# Side-chain substitutions in a minibinder against a Streptomyces DUF4333 protein

The target was a DUF4333 domain-containing protein from Streptomyces sp. TRM68367, possibly a single domain of it.

Target sequence: MAAVAGVITYVLAGKDLQHTTLDRLGLKVKVDGHPAVDRTILEARIEGWYNPLPWIGRKIHDVSCPAHLKAVVGTEEMCTARTDDGRVSIPVRVVRIEGDPTKVKVFWKFER

Starting binder sequence: DEHKKRTIFLATVFFLDQSAFFEERVDEYYDGSASEDDVLEALINSIIAAIYLYIKLYEVFNDD

The predicted pose of the binder on its target:
Amino acid sequence: MAAVAGVITYVLAGKDLQHTTLDRLGLKVKVDGHPAVDRTILEARIEGWYNPLPWIGRKIHDVSCPAHLKAVVGTEEMCTARTDDGRVSIPVRVVRIEGDPTKVKVFWKFER
Amino acid sequence: DEHKKRTIFLATVFFLDQSAFFEERVDEYYDGSASEDDVLEALINSIIAAIYLYIKLYEVFNDD
Repeated sequence: MAAVAGVITYVLAGKDLQHTTLDRLGLKVKVDGHPAVDRTILEARIEGWYNPLPWIGRKIHDVSCPAHLKAVVGTEEMCTARTDDGRVSIPVRVVRIEGDPTKVKVFWKFER
Repeated sequence: DEHKKRTIFLATVFFLDQSAFFEERVDEYYDGSASEDDVLEALINSIIAAIYLYIKLYEVFNDD
């Protein structure tokens, strides 16, 4: 029982807060001269972690973010997704930025 | 259909991204900037992403 509860707690805990190292997959994008988290990375991370297992979270699909997420604290955008009951909005924002110029790490958050 | 192709595409990107993050954490462990716990978390995340990808493939290819 404790191991099962630990796995569920781990999967749910903190996944709304994401940690992305820019350009790790060779995806170098910029917004207004600032490095940014690639739009596709946002979409993939949200779609995966919003409903990582069939009984965890709410089923969504077709997560769509309108723009790359500029790596500046406070940057926000509104992504959307589809559910069985229609479209939902998923706010995304940059919380913290760390690392050196060659390995910028962006901590960003999506809301349920 | 297009929605199914997108689902598989994003699940694949999710897995590749989590795997790349795990590789990064391993490198950081050996240079001293990440802990064993950081590596373990990244490994677990990659396993979950692999399971996620498998489930999405199963759903798409077995959907009526």

All structures and effects on binding were computed, not measured.

## 1. F14T and E24W

The first template, or best design so far, was the starting binder. F14T and E24W altered its first helix, where F14 lay against target A44, R45, G48 and W49, and E24 hydrogen-bonded to target T21 and paired with target R24 and K103.

The variant ranked far worse and could not be placed reliably. Threonine probably covered too little of the target helix, although the lost salt bridges may also have mattered.

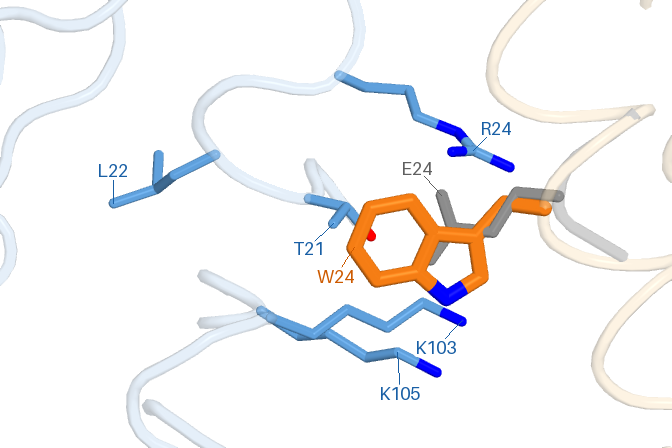
E24W overlaid on the earlier pose near target T21, R24 and K103, with the old side chain gray, the new one orange and target residues blue. Here and below, any dashes link polar atoms that lie close in one sampled model; a bond that most other predictions lack is treated as absent in the text.

## 2. H3A and R6V

Near the binder's N-terminus, H3 grazed target D62, while R6 formed a salt bridge with target E43 and a hydrogen bond to the V63 backbone.

Together, H3A and R6V were predicted to destabilize the complex greatly, leaving no dependable pose. Valine can make neither of arginine's polar interactions, a plausible but unisolated cause.

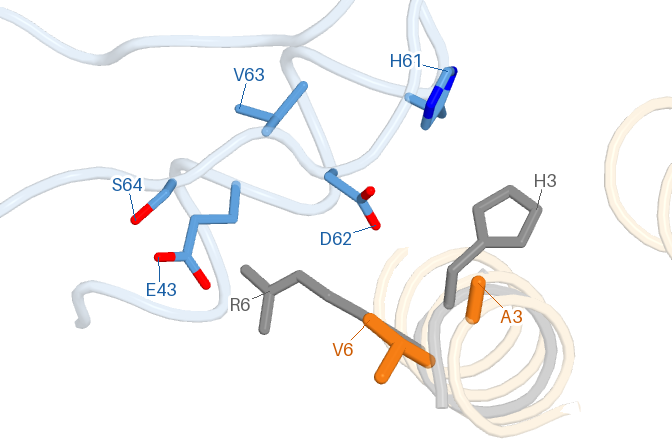
R6V and H3A overlaid on the earlier pose, near target E43, D62 and V63.

## 3. F14Y and I55M

F14Y added a hydroxyl to the binder ring lying over target A44 and G48. I55M replaced a second-helix residue touching target P54.

The pair scored far below the template, with no credible binding mode. The close-fitting site may not accommodate a hydroxyl, though methionine could share the blame.

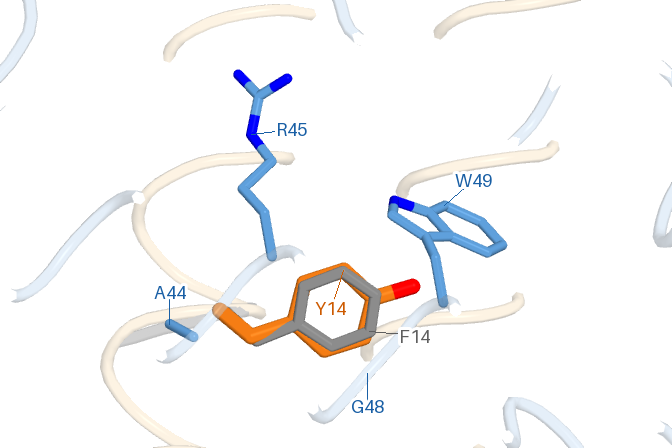
F14Y overlaid on the earlier pose, beside target A44, R45, G48 and W49.

## 4. I48Y and Y52H

In the binder's second helix, I48 touched target W49, while Y52 rested on target G48 and P52 and hydrogen-bonded to the E47 backbone.

With I48Y and Y52H, the modelled interaction got stronger, and this became the template. Binder Y48 spanned target G48, W49 and P52 and hydrogen-bonded to the G48 backbone, while H52 bonded to target E47. The tyrosine apparently took over the surface vacated by its neighbour, and the pair seemed to outweigh lost contacts from binder Q18 and I55.

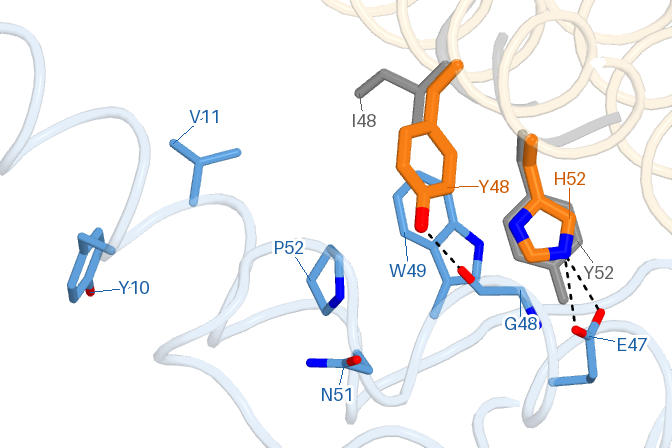
I48Y and Y52H beside target E47, G48, W49 and P52.

## 5. A20I and E41L

A20I enlarged a first-helix residue touching target L25. E41L replaced a second-helix glutamate paired with target K15.

The variant came out behind in the prediction. I20 reached target R24 as well as L25, but L41 made no lasting contact, suggesting that the added packing did not repay the lost salt bridge.

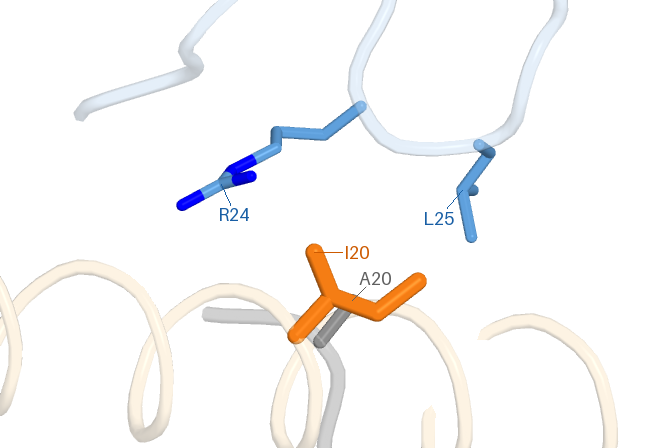
A20I next to target R24 and L25.

## 6. F9K, F21V and I44L

F9K and F21V removed first-helix rings that touched target T40 and H19, respectively. I44L changed a second-helix residue with no stable target contact.

This combination ranked better and was carried forward. K9 and L44 made no persistent contact, V21 only brushed target R45, and salt bridges from binder E24 to target R24 and binder E28 to target K105 disappeared. The contacts did not explain the gain, but both rings were evidently dispensable.

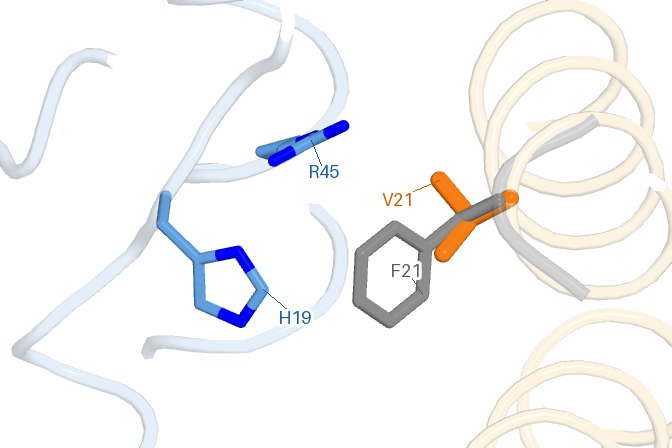
F21V with target H19 and R45.

## 7. Q18I, E41D and K56G

Binder Q18 lightly touched target R45 and W49, while E41 and K56 formed salt bridges with target K15 and E47.

After Q18I, E41D and K56G, the modelled interaction became much weaker. The binder shifted, none of the new residues held a contact, and hydrogen bonds to target D62 and T21 were lost. Aspartate may have been too short to reach K15, while glycine removed a charge and could have loosened the second helix.

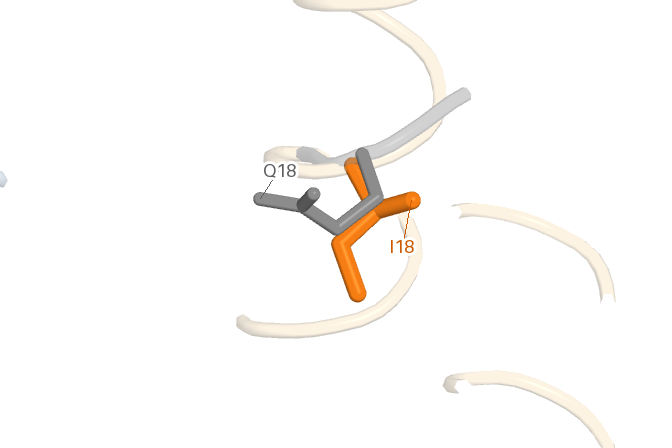
Q18I, with the old binder overlaid on the new pose and no target residue near enough to draw.

## 8. D17E and Y48F

D17E lengthened the binder acid that touched target I41 and paired with R45. Y48F removed the hydroxyl from the binder tyrosine bonded to the target G48 backbone.

Conservative as they were, these substitutions scored far below the template. E17 kept its contacts, but F48 lost target G48, retaining W49 and P52. Binder F14 lost target R45, and binder E24 traded target T21 for salt bridges. The missing hydroxyl was a likely cause, though the longer acid may also have disturbed the fit.

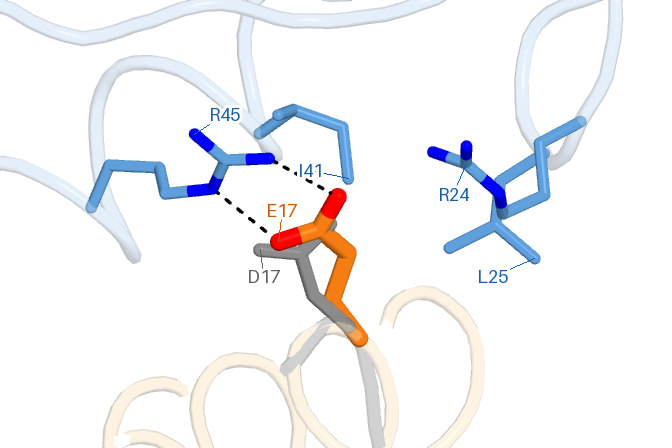
D17E near target I41 and R45.

## 9. D1S, H3K and Y30E

Binder H3 lay against target H61 and hydrogen-bonded to D62, whereas D1, at the terminus, and Y30, in the first helix, had no lasting contacts.

D1S, H3K and Y30E left the ranking essentially unchanged, and the template was retained. K3 hydrogen-bonded to target H61 instead, apparently an even exchange, while S1 and E30 stayed unengaged.

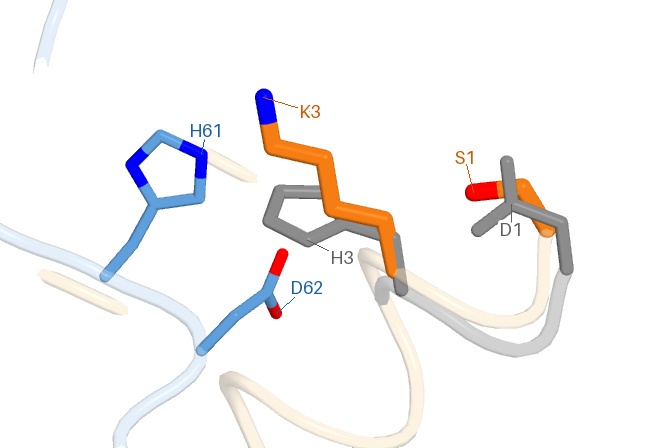
H3K and D1S, shown with target H61 and D62.

## 10. D1S and V13I

D1S again changed the binder's free terminus, while V13I enlarged a first-helix residue resting on target T40 and A44.

The variant scored level with the template and was not adopted. I13 touched the same residues, so its extra carbon seemed to find nothing further to bury.

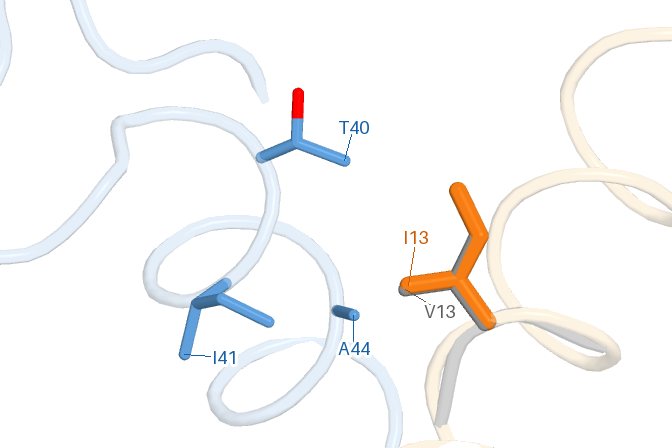
V13I against target T40, I41 and A44.

## 11. V13I and A20F

V13I, over target T40 and A44, was next paired with A20F, at a binder position that by then had no steady contact.

The prediction was about the same, and neither was kept. I13 preserved valine's contacts and F20 reached target R24 and L25, suggesting that packing on this flank was worth little.

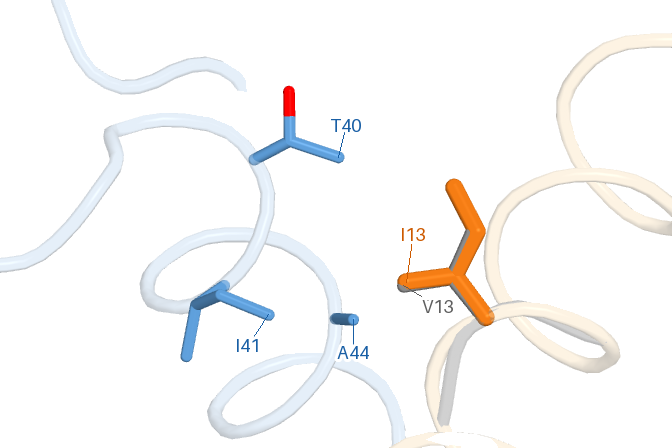
V13I beside target T40, I41 and A44.

## 12. L10E, E24K and E59K

Binder L10 lay against target E43, A44 and E47, E24 hydrogen-bonded to target T21, and E59, in the second helix, grazed target K59.

Introducing L10E, E24K and E59K was predicted to destabilize the complex severely. E10 bonded to the target D62 backbone but sat near the negative charges of E47 and D62, and binder R6 lost its bonds to target E43 and V63. K24 paired with target D23, while the binder's K59 faced the target's K59. Like-charge repulsion probably contributed to the loss.

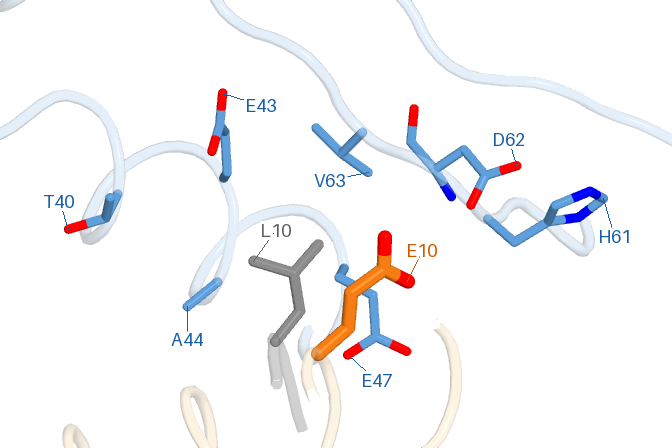
L10E among target E43, A44, E47 and D62.

## 13. R6Y and F14I

R6Y replaced the binder arginine bonded to target E43 and V63, and F14I replaced the ring covering target A44, R45, G48 and W49.

The design fell far behind in the prediction, and its placement was uncertain. Tyrosine cannot form a salt bridge and branched isoleucine lacks a flat face, so either could have been responsible.

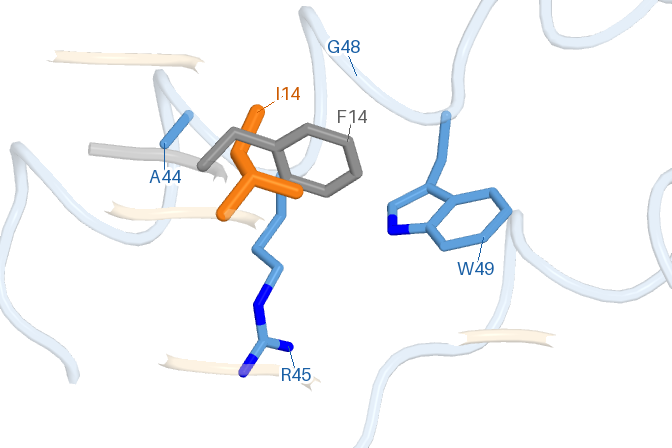
F14I by target A44, R45, G48 and W49.

## 14. V13A and V21Q

V13A shortened the binder side chain on target T40 and A44, while V21Q replaced one that only skimmed target R45.

The variant ranked about equal, so the template stood. A13 scarcely reached A44, and binder L10 and D17 lost some packing. Q21 hydrogen-bonded to the target H19 backbone and binder Q18 settled against target W49, perhaps compensating.

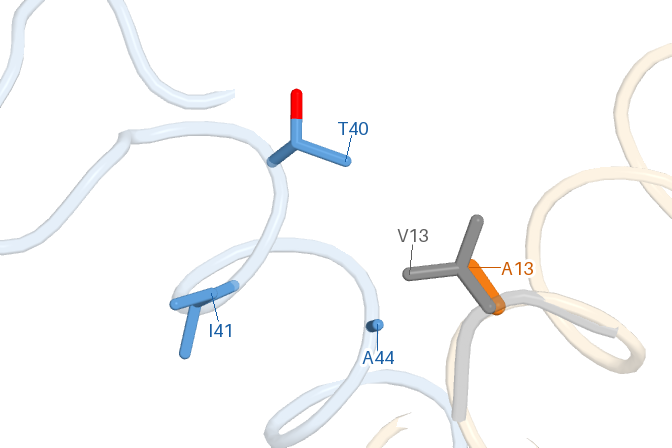
V13A facing target T40, I41 and A44.

## 15. R6Y and D17Y

R6Y and D17Y put tyrosines in place of the binder residues paired with target E43 and R45, respectively.

The result scored far below the template and yielded no trustworthy pose. Both salt bridges were necessarily forfeited, which plausibly left the first helix poorly anchored.

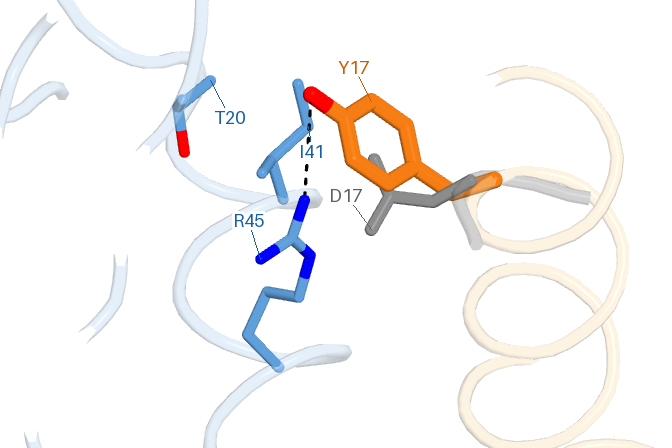
D17Y near target T20, I41 and R45.

## 16. F14K, R25Y and E28K

Along the binder's first helix, F14 covered the surface around target G48, R25 sat near the like-charged target K105, and E28 paired with target K103.

F14K, R25Y and E28K together ranked much worse, without a reliable pose. The new lysines would probably have faced target R45 and K103, outweighing any relief from removing binder R25.

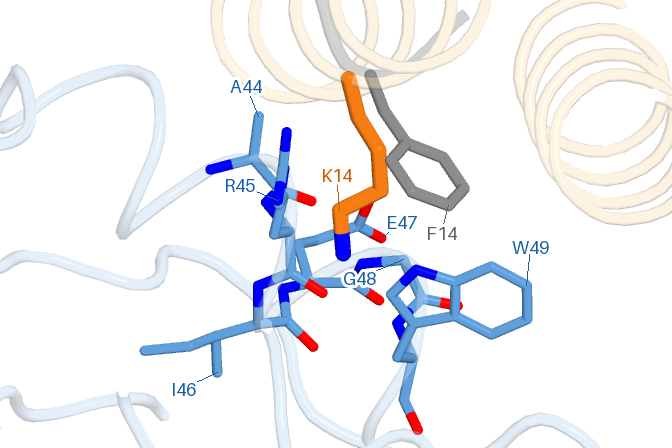
F14K overlaid on the earlier pose, beside target A44, R45, G48 and W49.

## 17. D17I and E59Q

D17I made the binder residue contacting target I41 and R45 nonpolar, and E59Q neutralized the one grazing target K59.

The modelled interaction weakened. I17 touched both I41 and R45 but could not form the salt bridge, Q59 remained marginal, and binder E24 lost target T21. Packing seemed an inadequate replacement for charge pairing at position 17.

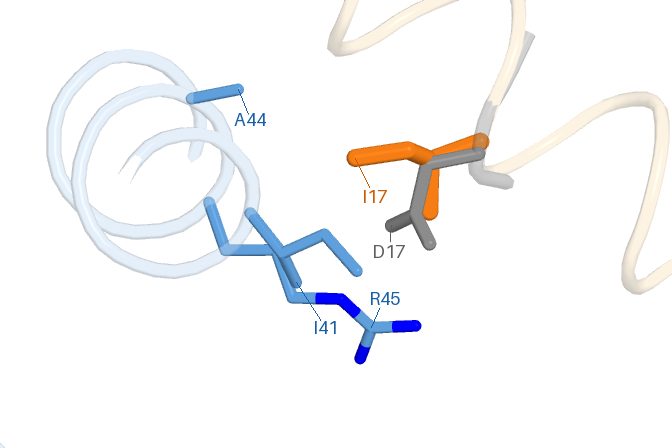
D17I alongside target I41, A44 and R45.

## 18. D1S and E24R

D1S altered the binder's unengaged terminus, and E24R reversed the charge of the residue hydrogen-bonded to T21 on a target strand.

The pair was predicted to stabilize the complex and became the template. R24 kept the bond and packing with T21, and S1 made no lasting contact, so the contacts did not explain the gain. Because D1S had appeared in neutral variants, arginine was the likelier contributor, perhaps through attraction to nearby target D23.

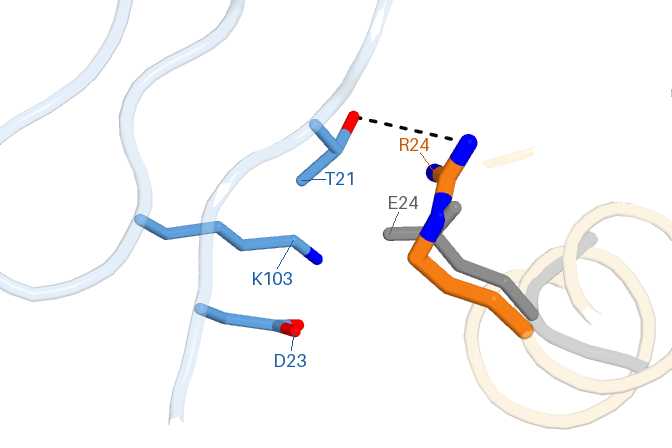
E24R with target T21, D23 and K103.

## The final design and the target's preferences

The best design carried D1S, F9K, F21V, E24R, I44L, I48Y and Y52H from steps 4, 6 and 18. It ranked far better than the start, with a confidently predicted interface.

Final binder sequence: SEHKKRTIKLATVFFLDQSAVFERRVDEYYDGSASEDDVLEALLNSIYAAIHLYIKLYEVFNDD

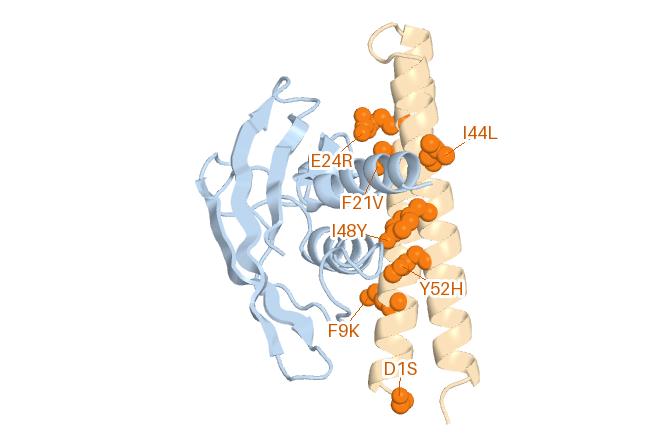
The final complex, with the target pale blue, the binder pale orange and side chains differing from the start as orange spheres.

The predictions favored a binder that covers the target helix from T40 to W49 with nonpolar side chains and matches the surrounding charges. On the first binder helix, that meant arginine at 6 for target E43 and the V63 backbone, leucine at 10, phenylalanine at 14 over target A44 and G48, and aspartate at 17 for target R45. Further along, the preferred design had arginine at 24 on target T21 and glutamate at 28 for target K103.

On the second helix, the predictions favored glutamate at 41 and asparagine at 45 for target K15, tyrosine at 48 for the target G48 backbone, W49 and P52, and histidine at 52 with lysine at 56 for target E47. Binder positions 1, 3, 13 and 21 appeared tolerant, and extra bulk at 20 brought no evident benefit.

Because substitutions always came in groups, individual assignments remain inferences. The predictions nonetheless argued against replacing binder R6, F14 or D17, removing the Y48 hydroxyl, shortening or neutralizing E41, and placing an acid at position 10 beside target E47 and D62.